Engineer: The site on this lipocalin-like domain-containing protein from Bacteroidota mixes aromatic, aliphatic and charged side chains across strands and loops. A binder has to cover the greasy parts without stranding the polar groups among them.

The target sequence is: MEVYQNLLEGIQGKWNCTKAINQYSDQSLNIEFSLLISENLISRSGQGDQYWPSISNFELVGSIKDGYFYREDGCFLQVKSLTENQMVIELSHKSSEGQLIINNFTFTRDRE

The starting minibinder is: VDIELTFESLAELKADEGFDRFLAAFKRLMYAIAAGRATDDDTVSVRLRNDDDEERLSGEGMTLDQTQAFIRRIARLRR

Predicted structure:
Amino acid sequence: MEVYQNLLEGIQGKWNCTKAINQYSDQSLNIEFSLLISENLISRSGQGDQYWPSISNFELVGSIKDGYFYREDGCFLQVKSLTENQMVIELSHKSSEGQLIINNFTFTRDRE
Amino acid sequence: VDIELTFESLAELKADEGFDRFLAAFKRLMYAIAAGRATDDDTVSVRLRNDDDEERLSGEGMTLDQTQAFIRRIARLRR
């Protein structure tokens, strides 16, 4: 039952986005940015305002095995893959016109 | 798509397996809407068989947004 702490510990740190794709259209978003995840905060450096606020809270939802999180603005997140150096996050949000949009972001860990 | 889940009690819904089943139903509806196979008229329903306050805690015909709010409510009860 250490899965919660392993996932929560595993996502901590700085991550550079290397790939960002709309799940259903396969359209690349062509944005350059990094995330810093520290405890329950996600901070963005770089592009991508419409997907990632400059800083936001998040919280784990459900059991750790599915990797579901809510971001404070109501967006639903899933950590779909996590290794020591790579992370894939699915982000769902509604557009200003009410359309549900799902993007997949691939990150590589930024080691100092 | 109308997804129905029945739990024996609030305790079953709050347990890891029960809550995971509920989150999976939410994800099914979310994916169907994003793919264009469903709309906000499609629902998730959660029914508690053995609770005295079944109507207060169960969610009948919940839209995606209502299901999301219900998830947050249950998540707070799990803490």

Analyst: The structures and binding effects discussed here are all computed predictions, with no measurement behind them.

Engineer: What do D20Y and F26Y do in the binder's second helix?

Analyst: They are expected to hurt badly. Asp20 hydrogen-bonds to target Ser63, though it lies near the like-charged target Asp66, and Phe26 rests against target Phe76. The mutant has no reliable placement, so neither tyrosine can be singled out.

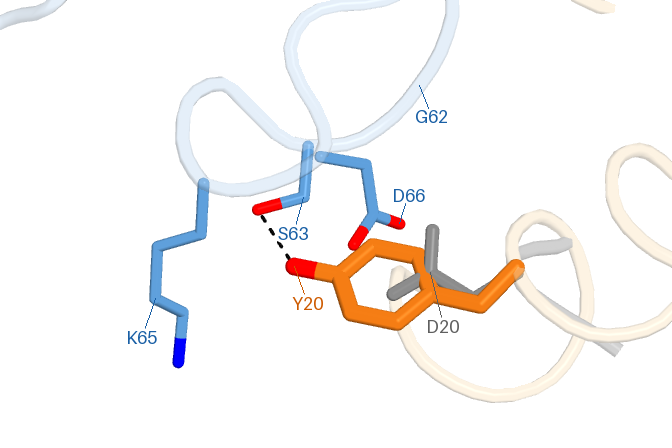
D20Y beside target Ser63 and Asp66, with the old side chain gray, the new one orange and target residues blue. Dashes in these pictures mark polar contacts in a single prediction; the text goes by what most predictions agree on, which may be fewer bonds.

Engineer: And K27A in the second helix with R72L in the third?

Analyst: The calculation strongly disfavors them. Lys27 touches target Tyr68 and hydrogen-bonds to target Gln78, while Arg72 lies against target Tyr70. Shorter, nonpolar side chains may forfeit those contacts, but no dependable complex emerges to show it.

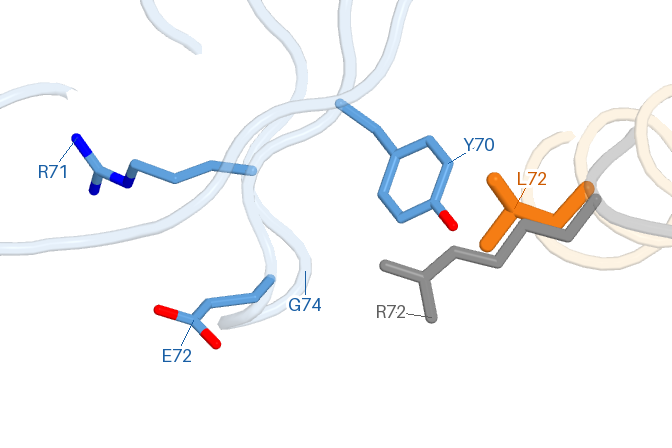
R72L near target Tyr70 and Gly74.

Engineer: What about D16W and R78F, on those same helices?

Analyst: This mutant comes out far behind the start in the prediction. Asp16 contacts target Ser63, and Arg78 only grazes that loop. Bulky rings may fit poorly there, although their positions are too uncertain to tell.

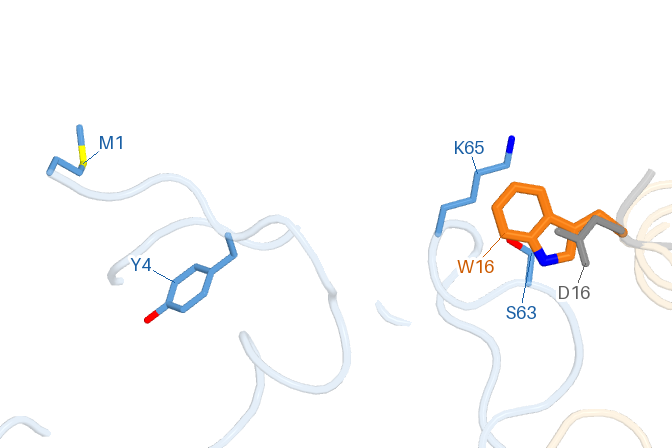
D16W near target Tyr4, Ser63 and Lys65.

Engineer: Suppose the helices carry L23N, Q68W and R78L.

Analyst: The predicted effect is strongly negative, with no trustworthy bound arrangement. Leu23 covers target Val61 and Tyr68, while Gln68 meets target Tyr70 and hydrogen-bonds to the backbone of target Gly74. Asparagine may be too polar for the first patch, or tryptophan too large for the second.

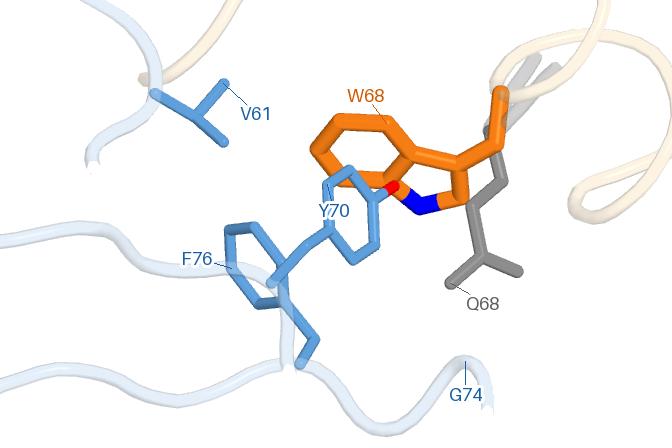
Q68W laid onto the earlier design's pose, near target Tyr70, Gly74 and Phe76.

Engineer: How does L23V with R78Q fare?

Analyst: It comes out about level in the prediction, so the start remains the running best. Val23 keeps leucine's contacts with target Val61 and Tyr68, Gln78 has no lasting partner, and binder Phe26 gains contact with target Tyr70. A smaller hydrophobe at 23 seems tolerable, and Arg78 looks dispensable.

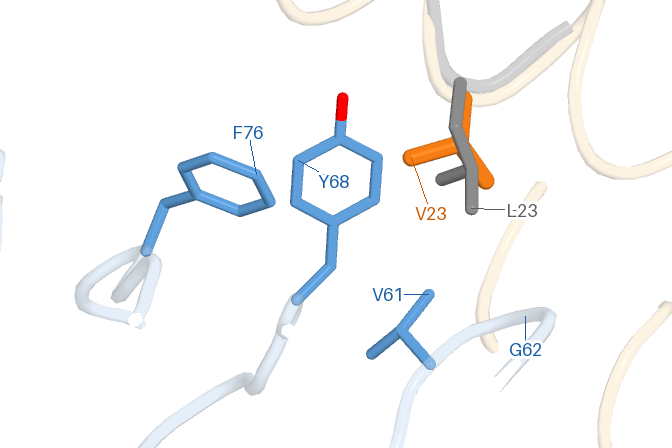
L23V among target Val61, Tyr68 and Phe76.

Engineer: And L23M with Q68S?

Analyst: This pair is expected to help and becomes the running best. Met23 keeps target Tyr68 and trades target Val61 for Phe76, perhaps because its flexible chain suits the aromatic rings. Ser68 hydrogen-bonds to target Tyr70 instead of the Gly74 backbone. Elsewhere, binder Arg72 gains a salt bridge to target Glu59 and binder Ala75 meets target Val61, while a few contacts lapse, including binder Asp20's bond to the target Ser63 backbone. Neither replacement can take sole credit.

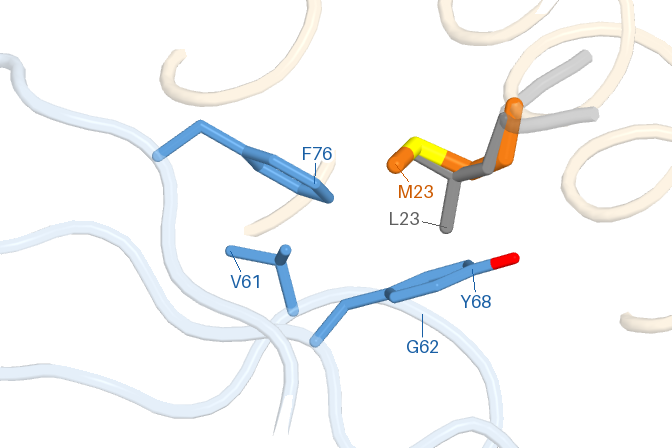
L23M among target Val61, Tyr68 and Phe76.

Engineer: On that background, what about F26Y and A34L in the second helix?

Analyst: They are heavily disfavored by the calculation, which cannot place the binder reliably. Phe26 contacts target Phe76, and Ala34 nestles against target Tyr24, Leu100 and Ile102. The added hydroxyl may be unwelcome, or leucine may crowd that cluster.

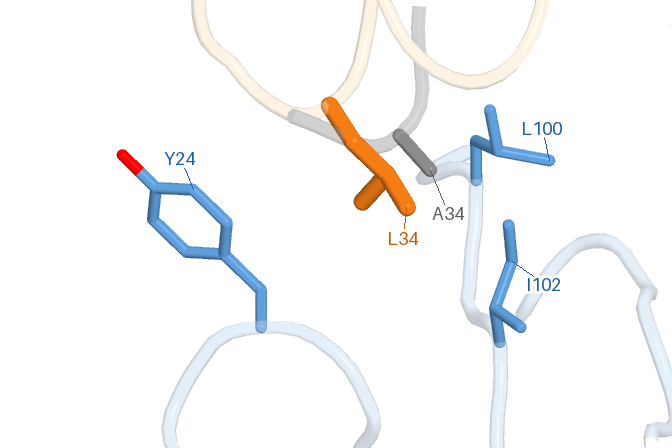
A34L beside target Tyr24, Leu100 and Ile102.

Engineer: What happens with K27H and M30R in the second helix, plus L64Y in the third?

Analyst: The mutant comes out ahead in the prediction, and all three carry forward. His27 gives up lysine's bond to target Gln78 and its like-charge proximity to target Lys80, instead hydrogen-bonding to target Tyr68 and touching target Phe76. Met30 offers only nonpolar contact, with target Phe76 and Ile102. Arg30 keeps the former, hydrogen-bonds to target Gln78 and Ser92, and forms a salt bridge with target Glu90. Its long stem and charged tip plausibly suit this mixed surface. Tyr64 retains target Leu100 and adds target Lys94. The gain belongs to the set.

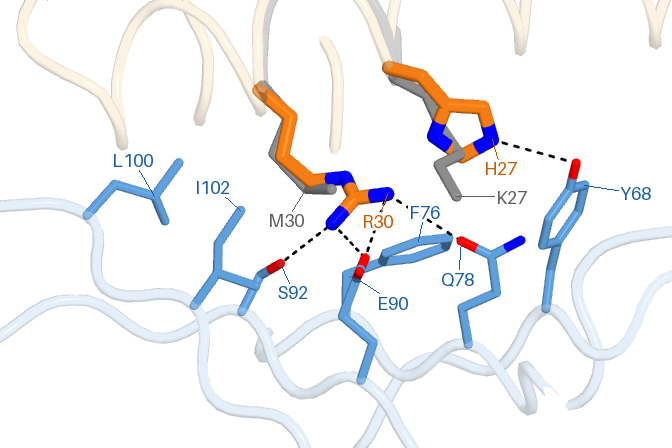
M30R and K27H with target Tyr68, Phe76, Gln78, Glu90 and Ser92.

Engineer: How about H27Q with D65N in the third helix?

Analyst: The predicted effect is negative. Gln27 loses histidine's contacts with target Tyr68 and Phe76 and merely brushes target Gln78 and Lys80. Neutral Asn65 cannot keep aspartate's salt bridge to target Lys94. Either loss could matter.

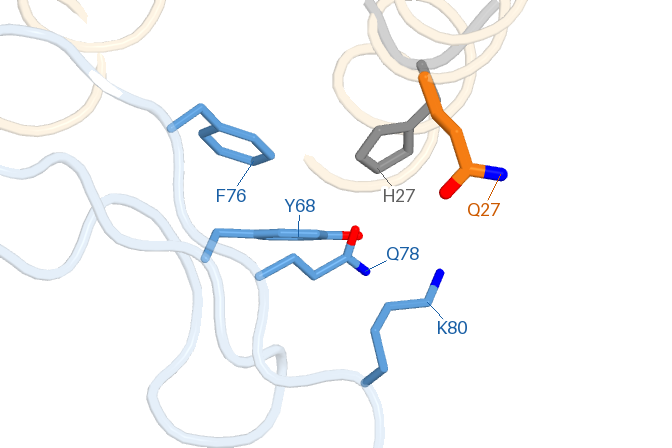
H27Q near target Tyr68, Phe76, Gln78 and Lys80.

Engineer: And the helical replacements M23N, Y31K and R72Y?

Analyst: They are expected to hurt greatly, and no credible complex results. They remove Met23 from its aromatic partners and Arg72 from its salt bridge. They also remove Tyr31, which hydrogen-bonds to target Glu90 and lies against target Ile102, so the damage could have several sources.

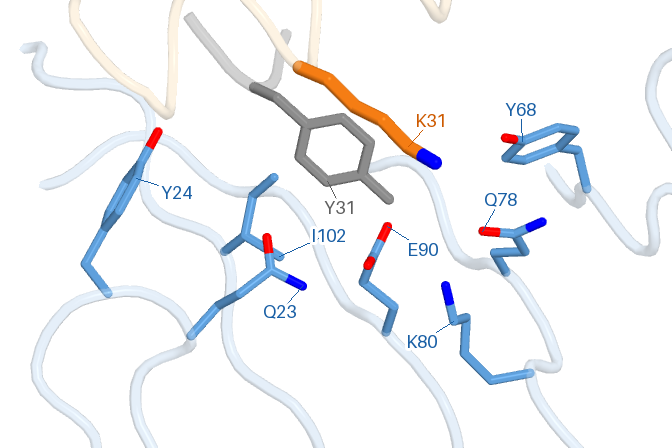
Y31K near target Tyr24, Lys80, Glu90 and Ile102.

Engineer: What of M23D and I33Y in the second helix, with R79N at the chain's end?

Analyst: That mutant falls far behind in the prediction, with its placement unresolved. Ile33 touches target Leu100, while Arg79 pairs with target Glu59 and hydrogen-bonds to the backbone of target Leu60. Burying a charge where Met23 meets target Tyr68 and Phe76 is one plausible cost.

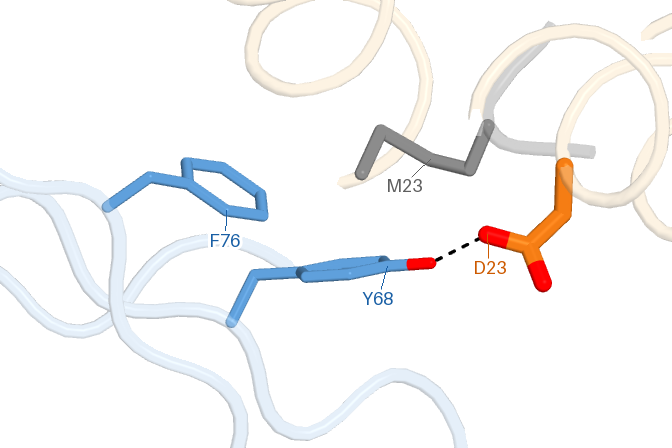
M23D beside target Tyr68 and Phe76.

Engineer: What do A35S in the second helix and D40L in a loop do?

Analyst: The calculation favors them, making this the running best. Ser35 touches target Tyr24 as alanine does. Asp40 hardly reaches target Lys94, whereas Leu40 settles against target Lys94 and Gly98, possibly using the lysine's hydrocarbon stem. That may outweigh the contacts lost, those of binder Ala34 with target Leu100, binder Tyr64 with target Lys94, and the binder Tyr31 backbone with target Tyr24. Neither replacement is isolated, though.

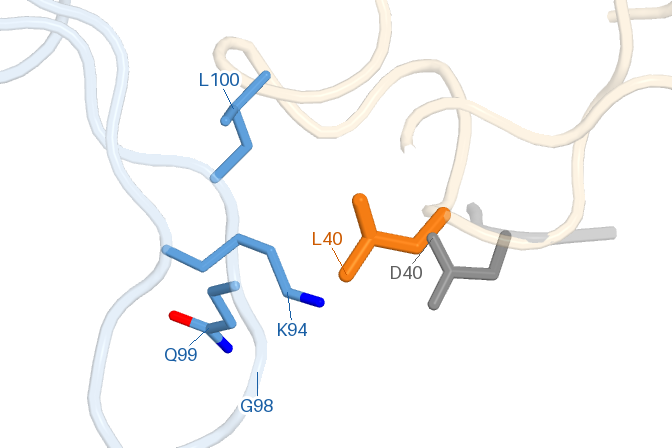
D40L near target Lys94 and Gly98.

Engineer: And D2N in the first strand, with E60R and G61V in a loop?

Analyst: The predicted effect is roughly neutral, and the running best stays. None of these positions keeps steady contact with the target, before or after.

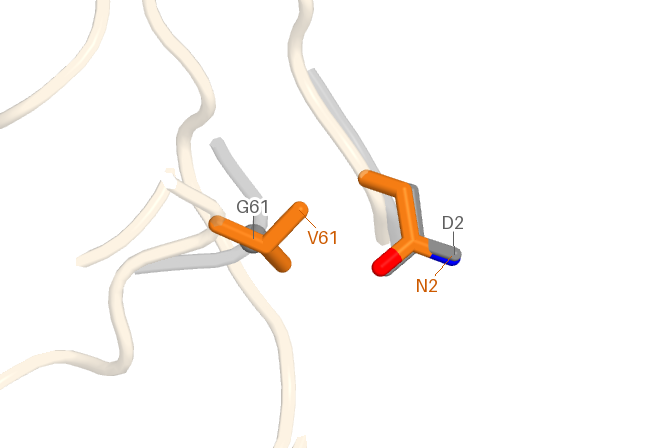
D2N and G61V, with no target residue close enough to draw.

Engineer: How does the second helix take F26M and R30H?

Analyst: The predicted effect is large and negative. Met26 loses phenylalanine's contact with target Phe76 and only skims target Tyr70. His30 still touches target Phe76 and Leu100 but lacks arginine's links to target Gln78, Ser92 and Glu90, presumably being too short and mostly uncharged. Binder Asp20 regains hydrogen bonds to target Ser63, apparently without compensating.

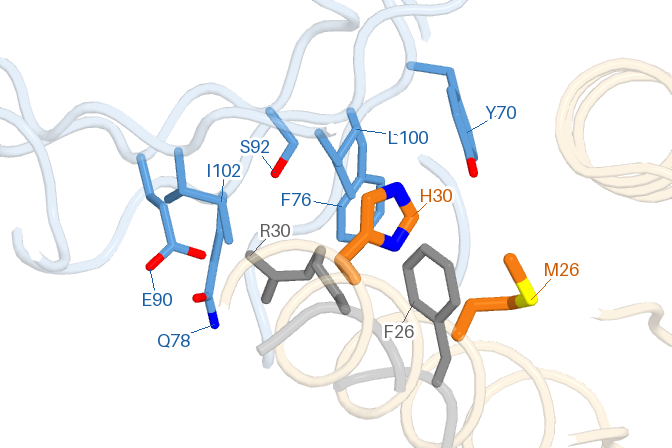
R30H and F26M with target Tyr70, Phe76, Gln78, Glu90 and Ser92.

Engineer: What about R30L with I71K in the third helix?

Analyst: They are sharply disfavored by the calculation, leaving no convincing bound structure. Leucine cannot make Arg30's polar links, and lysine puts a charge where Ile71 covers target Val61 and Tyr70. Earlier designs dock with nonpolar Met30, so losing those links may not be the whole explanation.

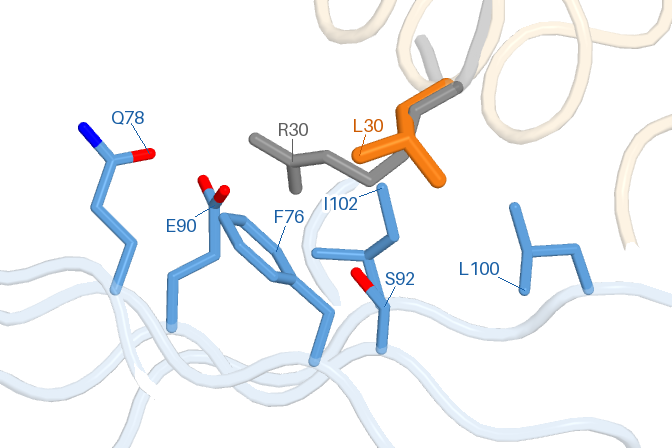
R30L laid onto the earlier design's pose, near target Phe76, Gln78, Glu90 and Ser92.

Engineer: And L10V in the first helix, V44I in the second strand and R49E in a loop?

Analyst: The prediction is essentially unchanged, and they are not kept. Neither the old nor the new side chains engage the target consistently.

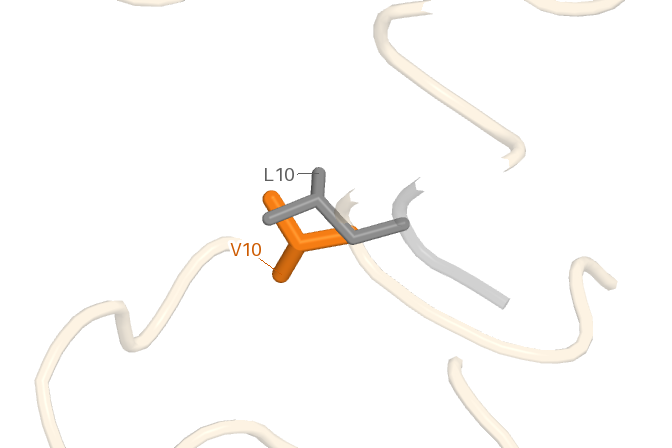
L10V, with no target residue near enough to show.

Engineer: What do F19A and A34P do in the second helix?

Analyst: They are expected to hurt. Ala19 loses phenylalanine's contact with target Gly62 and just grazes target Ile64. Pro34 keeps target Tyr24 and Ile102 and adds target Leu100, but proline lacks a backbone amide hydrogen and may distort the helix. Binder Arg30 also loses target Leu100, and binder Leu40 loses target Gly98.

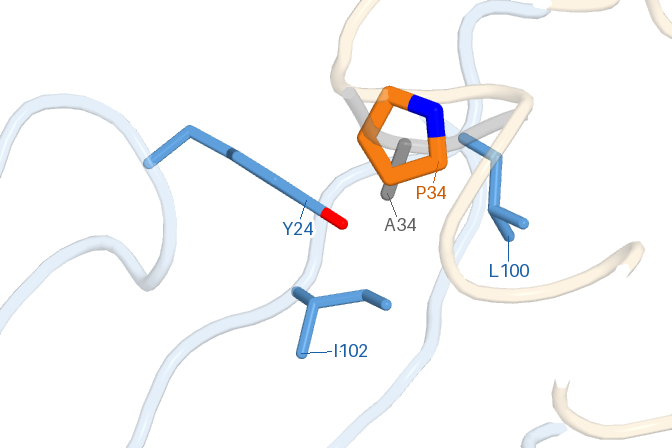
A34P beside target Tyr24, Leu100 and Ile102.

Engineer: Which design is best overall?

Analyst: The one carrying L23M, K27H, M30R, A35S, D40L, L64Y and Q68S. It comes out far ahead of the start in the prediction, with a confidently modelled interface.

Its sequence is: VDIELTFESLAELKADEGFDRFMAAFHRLRYAIASGRATLDDTVSVRLRNDDDEERLSGEGMTYDQTSAFIRRIARLRR

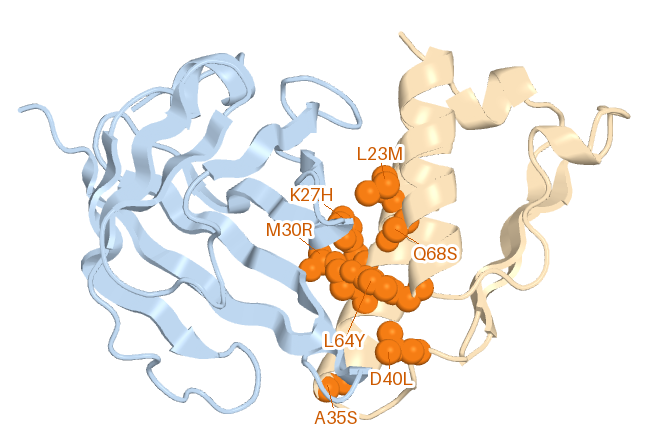
The whole final complex, with the target pale blue, the binder pale orange and side chains that differ from the start as orange spheres.

Engineer: So what does this target want from a binder?

Analyst: The predictions favor a second helix that covers target Tyr68 and Phe76 with hydrophobic or ring-bearing side chains, here Met23, Phe26 and His27. Beside them, they favor long side chains with polar tips, binder Arg30 and Tyr31, reaching target Glu90 and its neighbors. Small binder Ala34 fits against target Tyr24 and Ile102, while binder Ile33, Leu40 and Tyr64 cover the stretch from target Lys94 to Leu100. Binder Ser68 and Ile71 give target Tyr70 a hydrogen bond and nonpolar cover. Complementary charges complete the interface, with binder Asp65 facing target Lys94, and binder Arg72 and Arg79 facing target Glu59.

The predictions disfavor binders with asparagine or aspartate at 23, tyrosine or methionine at 26, histidine or leucine at 30, leucine or proline at 34, lysine at 71, or those salt bridges removed. Each warning comes from combined replacements, so the blame on any single position remains an inference.